# Nanobody design against a Caldicellulosiruptor response regulator receiver protein

Target sequence: MDGVSCKKILIVEDSRLSAQITAEILGKYGYCAEIVTTGEDAIERLKSRNDIDLILTDIELEGKIDGIETTYLIQQFSDIPILSRIKQEDSIF

Starting nanobody (VHH), numbered sequentially along the chain: EVQLVESGGGLVQAGESLRLSCAASGSLSFVIEVGWYRQPPGKQREGVAAIKIDGTIHYAESVKGRFAISKANAKNTVYLQMNSLRPEDTAVYYCKVDRLFGSYWGQGTQVTVSS

This is the structural model for those sequences.
Amino acid sequence: MDGVSCKKILIVEDSRLSAQITAEILGKYGYCAEIVTTGEDAIERLKSRNDIDLILTDIELEGKIDGIETTYLIQQFSDIPILSRIKQEDSIF
Amino acid sequence: EVQLVESGGGLVQAGESLRLSCAASGSLSFVIEVGWYRQPPGKQREGVAAIKIDGTIHYAESVKGRFAISKANAKNTVYLQMNSLRPEDTAVYYCKVDRLFGSYWGQGTQVTVSS
């Protein structure tokens, strides 16, 4: 297709306002963002298309599964990097 | 809150090398970009090198091929390897960390390159 594309980040965040602010900031850095509000929807989205380059997730998600469980489940079928709001010693990426 | 401590600056002769370190501590979630800036005497602060959240690296044209930015995630530390230093590289070097909700700067470390 055309040669102009942005790296796409999937934002997994249960607060719509927080997710929109995050997406806007990432846009200033040249990224495209998609928002899902639950871990279940994140998993469904990742299985539907293989076009996400990075996943940002909140540890505290509403829904059937929390952010830790969501991360574990995604890691079973995807090697896309997952970064969370609260990271340990490797939070500089 | 994020705290940044730069080290490794000093006085060197042209052609020599220095390695700067920036140790980060505090709340480091959602870092979008880490990088190095410098302020030469009497000039505006300018970008030198950056690592973006997607892992890509950018350099100012004036330092490409001579400087290398890297990181050690286990130590929350960002490095700037500066080779083939020139007098025009003389500046205060600053580490910067951009998080979603704020940017943080170190206090800077002086690099002076004599001819």
């Amino acid at each position: 297709m055309d040669g102009v594309s942005c790296k796409k980040i999937l934002i997994v965040e249960d607060s719509r306002l927080s997710a929109q602010i995050t997406a806007e900031i990432l846009g200033k850095y040249g990224y495209c963002a998609e928002i899902v509000t639950t871990g279940e929807d994140a998993i469904e989205r990742l299985k539907s298309r293989n076009d996400i380059d990075l996943i940002l997730t909140d540890i505290e998600l509403e829904g059937k599964i929390d952010g830790i469980e969501t991360t574990y489940l995604i890691q079973q079928f995807s090697d896309i990097p997952i970064l969370s709001r609260i990271k340990q010693e490797d939070s500089i990426f | 809150e994020v705290q940044l401590v730069e080290s490794g600056g000093g006085l060197v002769q042209a052609g020599e090398s220095l390695r700067l370190s920036c140790a980060a501590s505090g709340s480091l979630s959602f870092v979008i970009e880490v990088g190095w800036y410098r302020q030469p005497p009497g000039k505006q602060r300018e970008g030198v090198a950056a690592i973006k959240i997607d892992g890509t690296i950018h350099y100012a044209e004036s330092v490409k091929g001579r400087f290398a930015i890297s990181k050690a995630n286990a130590k929350n530390t960002v490095y700037l390897q500066m080779n083939s230093l020139r007098p025009e590289d003389t500046a205060v070097y600053y580490c910067k960390v951009d998080r979603l909700f704020g940017s943080y700067w170190g206090q800077g470390t002086q690099v002076t390159v004599s001819s």

All structures and binding outcomes described here came from computation, and none was measured.

## CDR1 and CDR2 side chains

Step 1 made the edit L28E in the binder's CDR1, and computed binding went up. The starting design had no reliable pose on the target, whereas the variant settled with E28 against target Q88. A glutamate may suit that polar neighbor better than a leucine does, although there were no earlier contacts to compare. The L28E variant became the parent sequence.

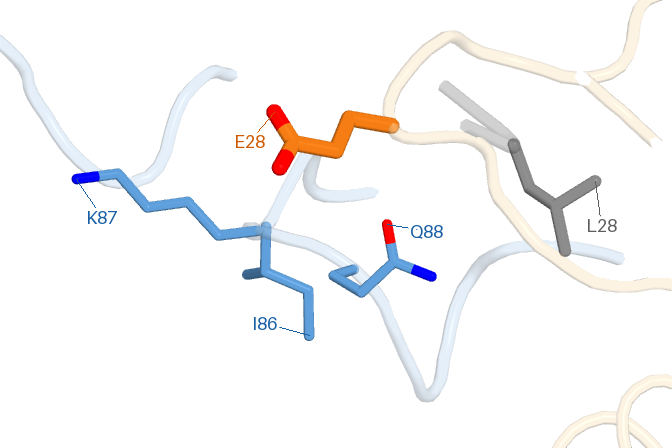
L28E beside target I86, K87 and Q88, with the old side chain in gray, the new one in orange and target residues in blue. Dashes in these pictures mark polar contacts in a single prediction; the discussion ignores those that don't recur across predictions.

Step 2 tried I53D in CDR2, which was predicted to weaken binding greatly. Binder I53 had rested against target Y31 and three strand leucines, L54, L56 and L83. With aspartate there, the binder could no longer be placed with confidence, probably because a charged group is costly to bury among such nonpolar side chains. The parent sequence kept I53.

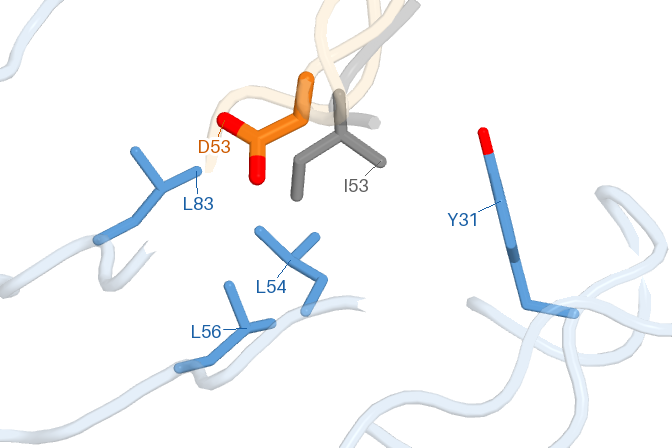
I53D with target Y31, L54, L56 and L83.

Step 3 combined two CDR1 edits, F30M/V34E, and predicted binding was much weaker. Binder F30 had lain against target L56, L83, S84 and R85, while V34 had only grazed target F93. The variant had no dependable pose and was dropped. Losing the aromatic ring or putting a charge near a phenylalanine could each have hurt, and this step did not separate them.

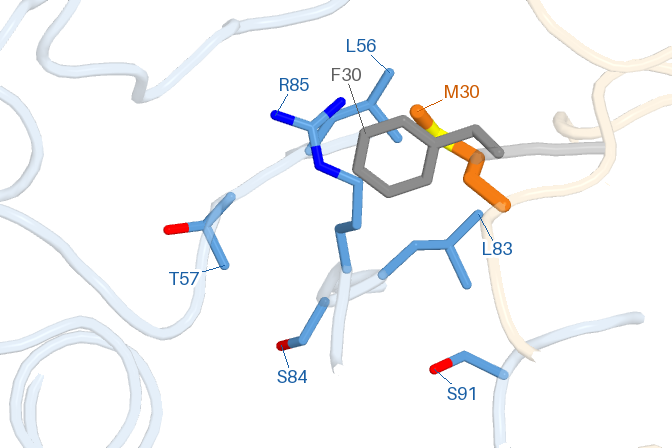
F30M among target L56, L83, S84 and R85.

With E28V in step 4, computed binding went down. Where the glutamate had sat against target Q88, valine only brushed target Q88 and I92, and binder F30 also lost its contact with target L83. The short, branched side chain may have shifted the way CDR1 lay on the surface. E28 stayed.

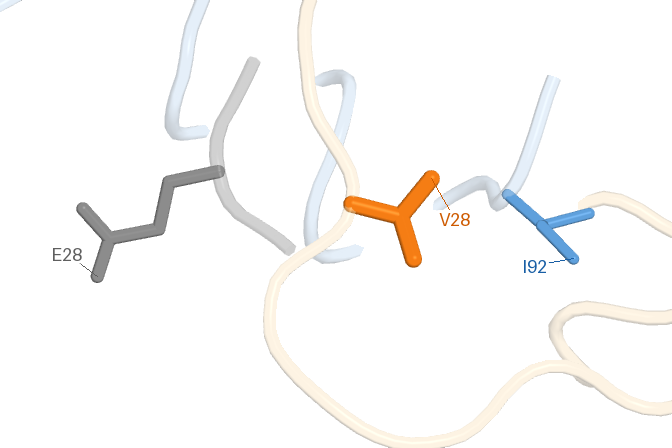
E28V near target I92.

Step 5, I32L in CDR1, left predicted binding about the same. Both isomers leaned on Y29 in a target helix, which suggested that this contact could accept either shape of aliphatic side chain. The edit was not carried forward.

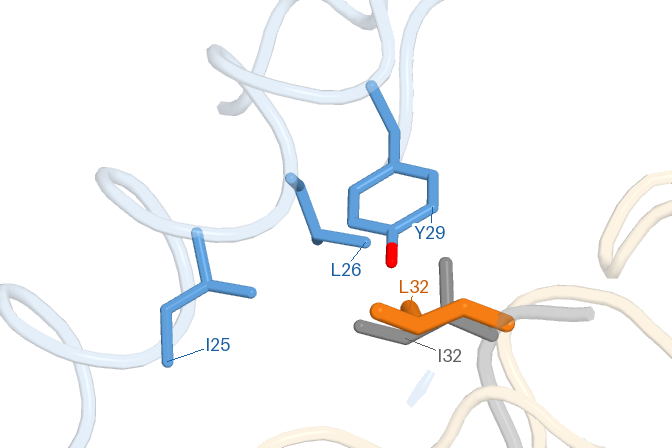
I32L with target I25, L26 and Y29.

Step 6 introduced V34L, and computed binding hardly moved. Valine's faint contact with target F93 gave way to a leucine with no consistent target partner. There seemed to be little to lose at this position in that pose, and the parent sequence retained valine.

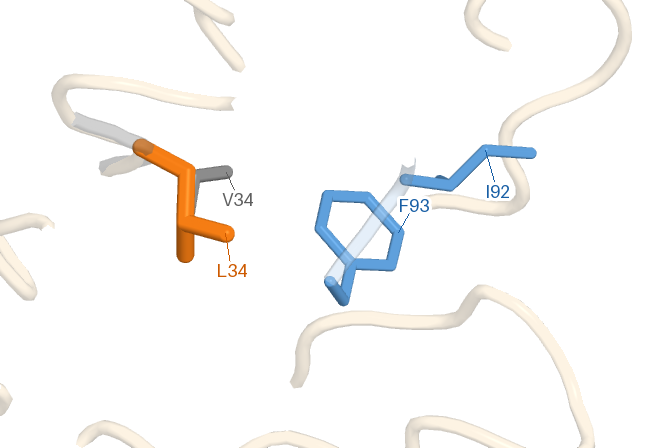
V34L with target I92 and F93.

## CDR3 at the target helix

Step 7 placed D98W in CDR3, and computed binding fell steeply. Binder D98 had both touched target Y29 and formed a hydrogen bond with it, but the tryptophan variant found no well-defined pose. The large indole ring could not accept a hydrogen bond as the carboxylate had, and it may also have crowded the site or reshaped the loop. The edit was discarded.

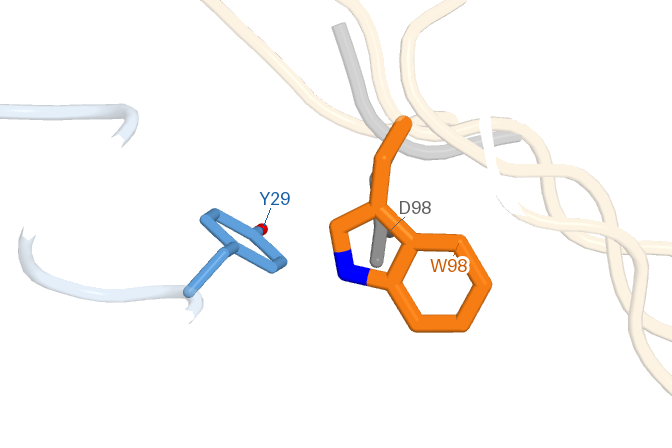
D98W beside target Y29.

## Binder positions 28 and 29

In step 8, S29N made no appreciable difference to predicted binding. Neither serine nor asparagine held a lasting contact with the target, so this exchange of neutral polar side chains apparently had little to act on. The parent sequence was unchanged.

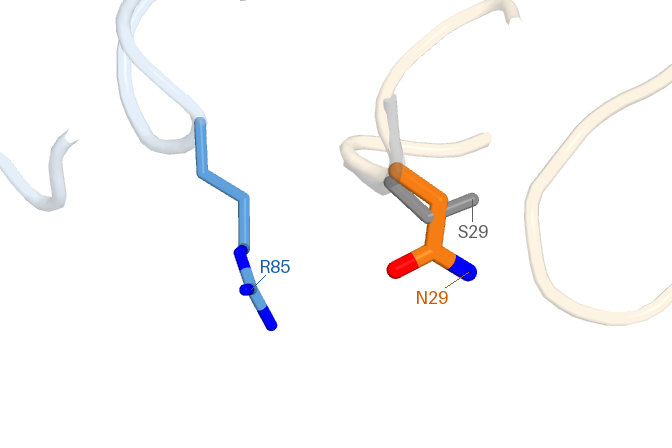
S29N near target R85.

Step 9 paired E28L/S29E and was predicted to weaken binding sharply. The glutamate that had met target Q88 reverted to leucine, a glutamate replaced the unengaged serine next door, and no reliable pose remained. The variant amounted to the starting design plus S29E, so a glutamate at 29 evidently did not stand in for one at 28. Neither edit was kept.

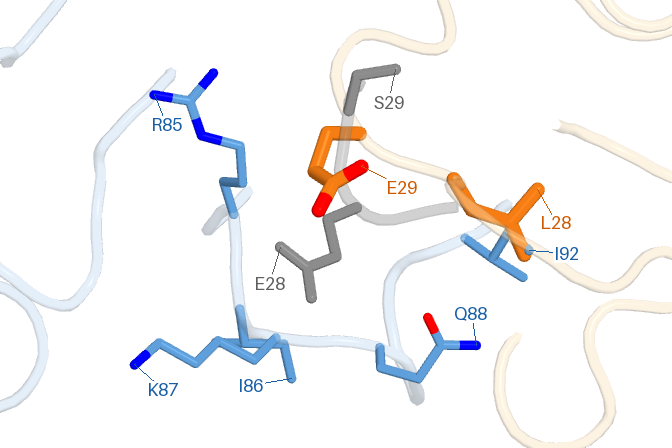
E28L/S29E with target R85, K87, Q88 and I92.

Step 10 tested E28T, and predicted binding was weaker. Threonine lay against target I92 instead of Q88. Binder A24 and V31 also gained contacts with target I92, and binder N76 formed a hydrogen bond to its backbone. These additions did not explain the decline, although threonine and the valine of step 4 were both short, branched and uncharged. The parent sequence again kept E28.

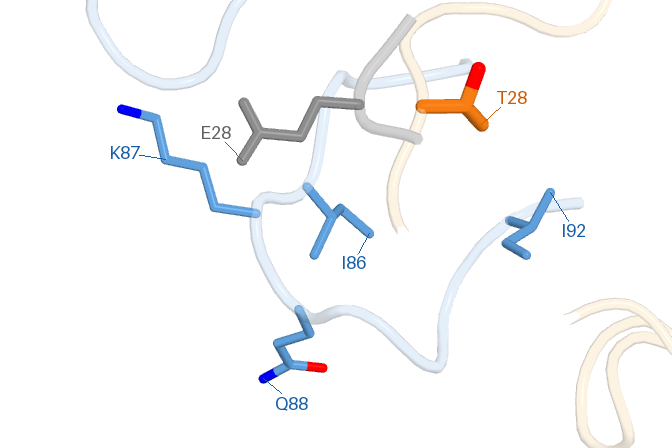
E28T with target I86, K87, Q88 and I92.

## CDR2 and CDR3 side chains

Step 11 brought K52Y into CDR2, and computed binding dropped. Lysine and tyrosine each made only glancing contact with target Y31, so the added ring gained no substantial packing. The contacts gave no clear reason for the loss, and K52 was retained.

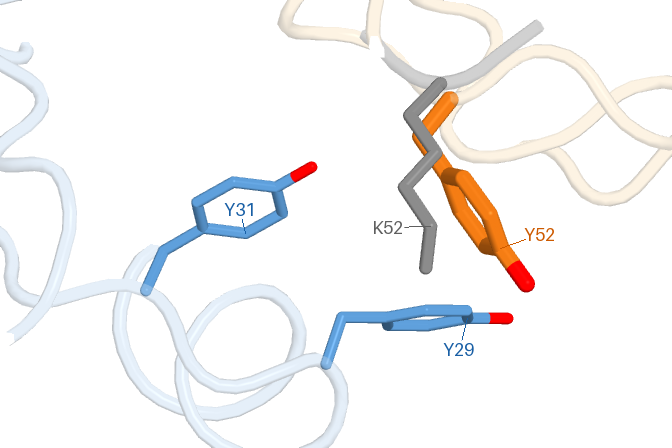
K52Y near target Y29 and Y31.

Step 12 made R99E in CDR3, an edit predicted to strengthen binding. Neither residue had a persistent target contact, but binder V31 gained one with target I92. The benefit was therefore probably indirect: reversing the charge may have altered the loop's conformation or the longer-range electrostatics. The parent sequence now carried L28E/R99E.

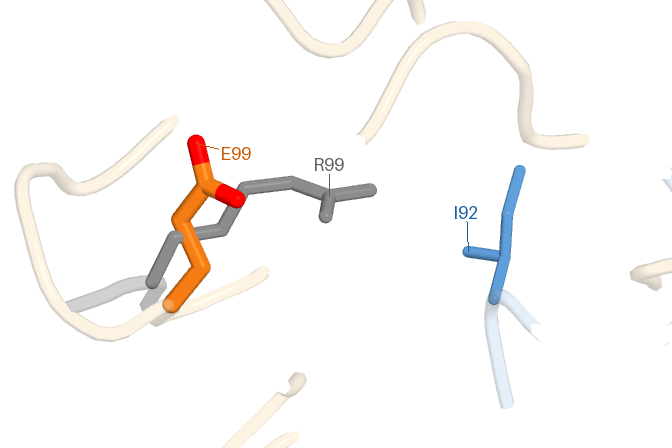
R99E shown with target I92.

Step 13 joined I53V/D98Y, and predicted binding was far weaker. In the parent sequence, I53 still sat against target Y31, L54, L56 and L83, while D98 by now only skimmed target Y29. The variant could not be positioned reliably and was set aside. Valine may have underfilled the hydrophobic patch, or an aromatic residue at 98 may have been disruptive as in step 7, but neither edit was tested alone.

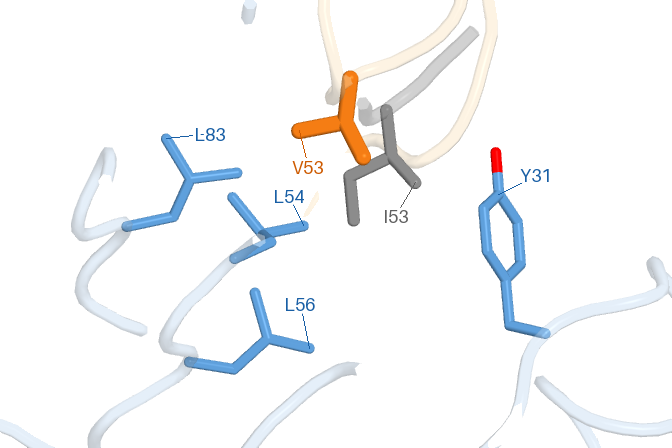
I53V among target Y31, L54, L56 and L83.

## The target's strands and C-terminal loop

With S29D/F30Y in step 14, computed binding rose. Binder S29 had just reached target R85, whereas D29 lay against it and formed a salt bridge. Y30 preserved the ring's contacts with target L56, S84 and R85, though not L83, and binder A24 gained a contact with target I92. The new charge pair was a plausible source of the gain, but its share could not be separated from the tyrosine's. Both edits entered the parent sequence.

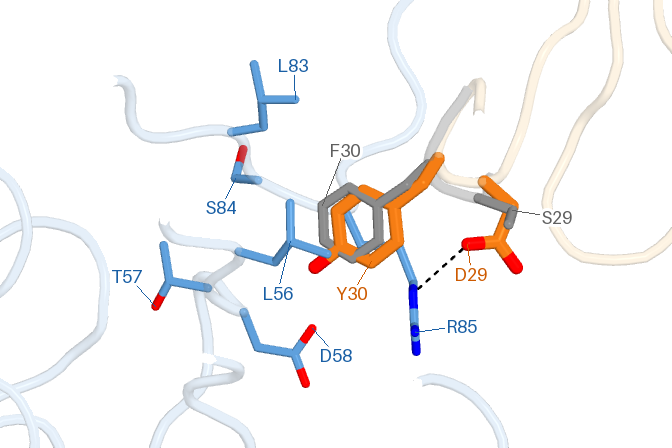
S29D/F30Y with target L56, L83, S84 and R85.

Step 15 tried Y30M/I53Y, and computed binding went down by a wide margin. Binder Y30 had covered target L56, S84 and R85, and I53 had occupied the adjoining patch of target Y31, L54, L56 and L83. No trustworthy pose survived the removal of one ring and the addition of another. Lost packing at 30, crowding at 53 or both could have been responsible, and the pair was dropped.

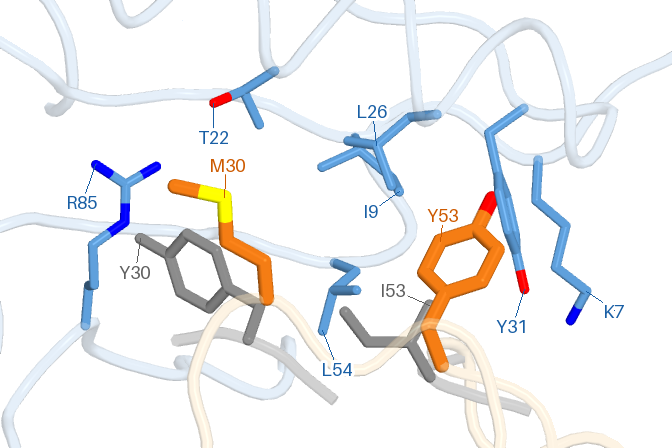
Y30M/I53Y with target residues including K7, L26, Y31, L54 and R85.

Step 16, V31L in CDR1, was predicted to weaken binding severely. Valine had nestled against I92 and F93 at the target's C-terminal end, and the leucine variant had no settled pose. Since both side chains are hydrophobic, the likely problem was fit, with leucine's extra carbon and different branching poorly accommodated. V31 stayed.

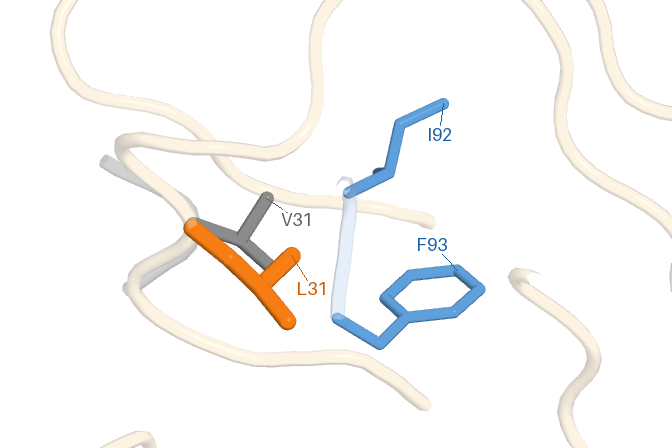
V31L beside target I92 and F93.

After E28Y/V97I in step 17, predicted binding was essentially unchanged. Binder E28, by then resting on target K87, gave way to a tyrosine that contacted target S91 and I92 and hydrogen bonded to the S91 backbone. In CDR3, I97 met target F93 just as valine had. Elsewhere, binder S27 lost target I92, binder Y30 lost target S84, and binder N76 lost its hydrogen bond to the backbone of target E89. Gains and losses may have cancelled, and the edits were not adopted.

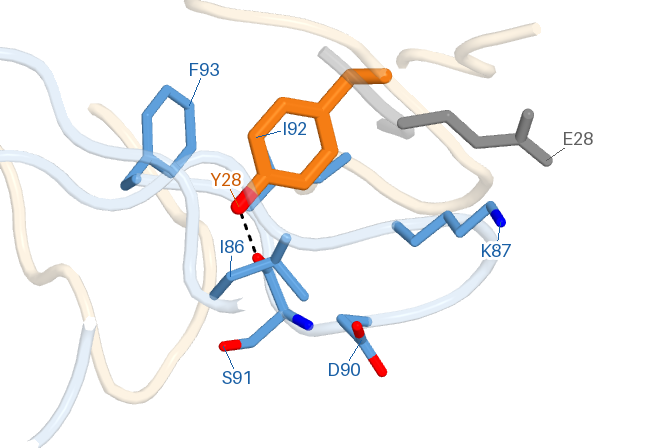
E28Y with target K87, S91, I92 and F93.

Step 18 made the edit Y30K, and computed binding fell heavily. The tyrosine had spread across target L56, S84 and R85, while the lysine variant yielded no credible pose. Lysine lacked the flat ring and would have brought a positive charge close to target R85, either of which could have disfavored the complex. The parent sequence kept Y30.

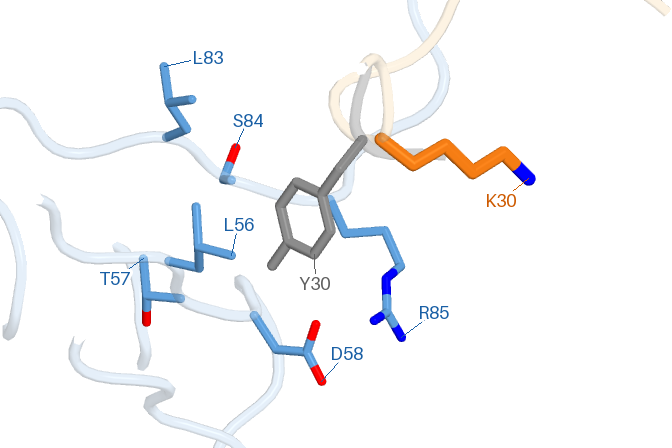
Y30K with target L56, D58, S84 and R85.

## The whole interface

The best design carried L28E/S29D/F30Y/R99E. Its predicted binding was far stronger than that of the starting nanobody, and its interface was modelled with moderate confidence.

Final sequence: EVQLVESGGGLVQAGESLRLSCAASGSEDYVIEVGWYRQPPGKQREGVAAIKIDGTIHYAESVKGRFAISKANAKNTVYLQMNSLRPEDTAVYYCKVDELFGSYWGQGTQVTVSS

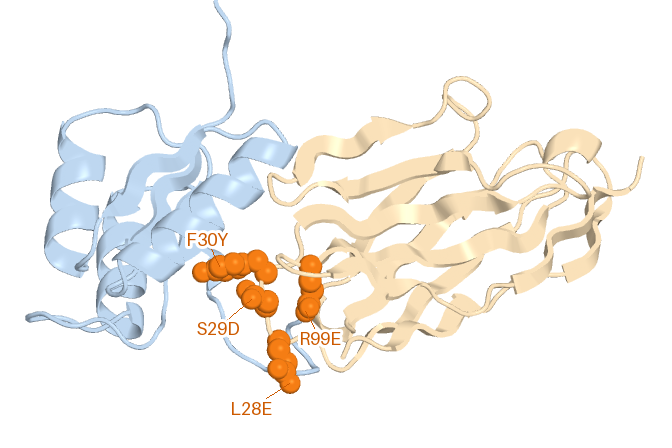
The final complex, with the target in pale blue, the binder in pale orange and the side chains that differ from the start as orange spheres.

The predictions favored a binder that covered the target's hydrophobic strand residues with an isoleucine at 53 and an aromatic ring at 30. They also favored acidic residues at three binder positions: glutamate at 28 near target K87 and Q88, aspartate at 29 opposite target R85 (tested only together with Y30), and glutamate at 99 without a direct partner.

Around target I92 and F93, the preferred design used compact nonpolar side chains, notably V31, along with A24, V34, V78 and V97. Framework residues N73 and N76 hydrogen bonded to the target backbone there. Binder I32, L100 and F101 covered the target helix, and binder D54 hydrogen bonded to target Y31, although the framework positions, D54, L100 and F101 were never varied.

The single edits most strongly disfavored were aspartate at binder position 53, lysine at 30, leucine at 31 and tryptophan at 98. Valine or threonine at 28 and tyrosine at 52 carried smaller predicted costs, while leucine at 32 or 34 was tolerated without benefit.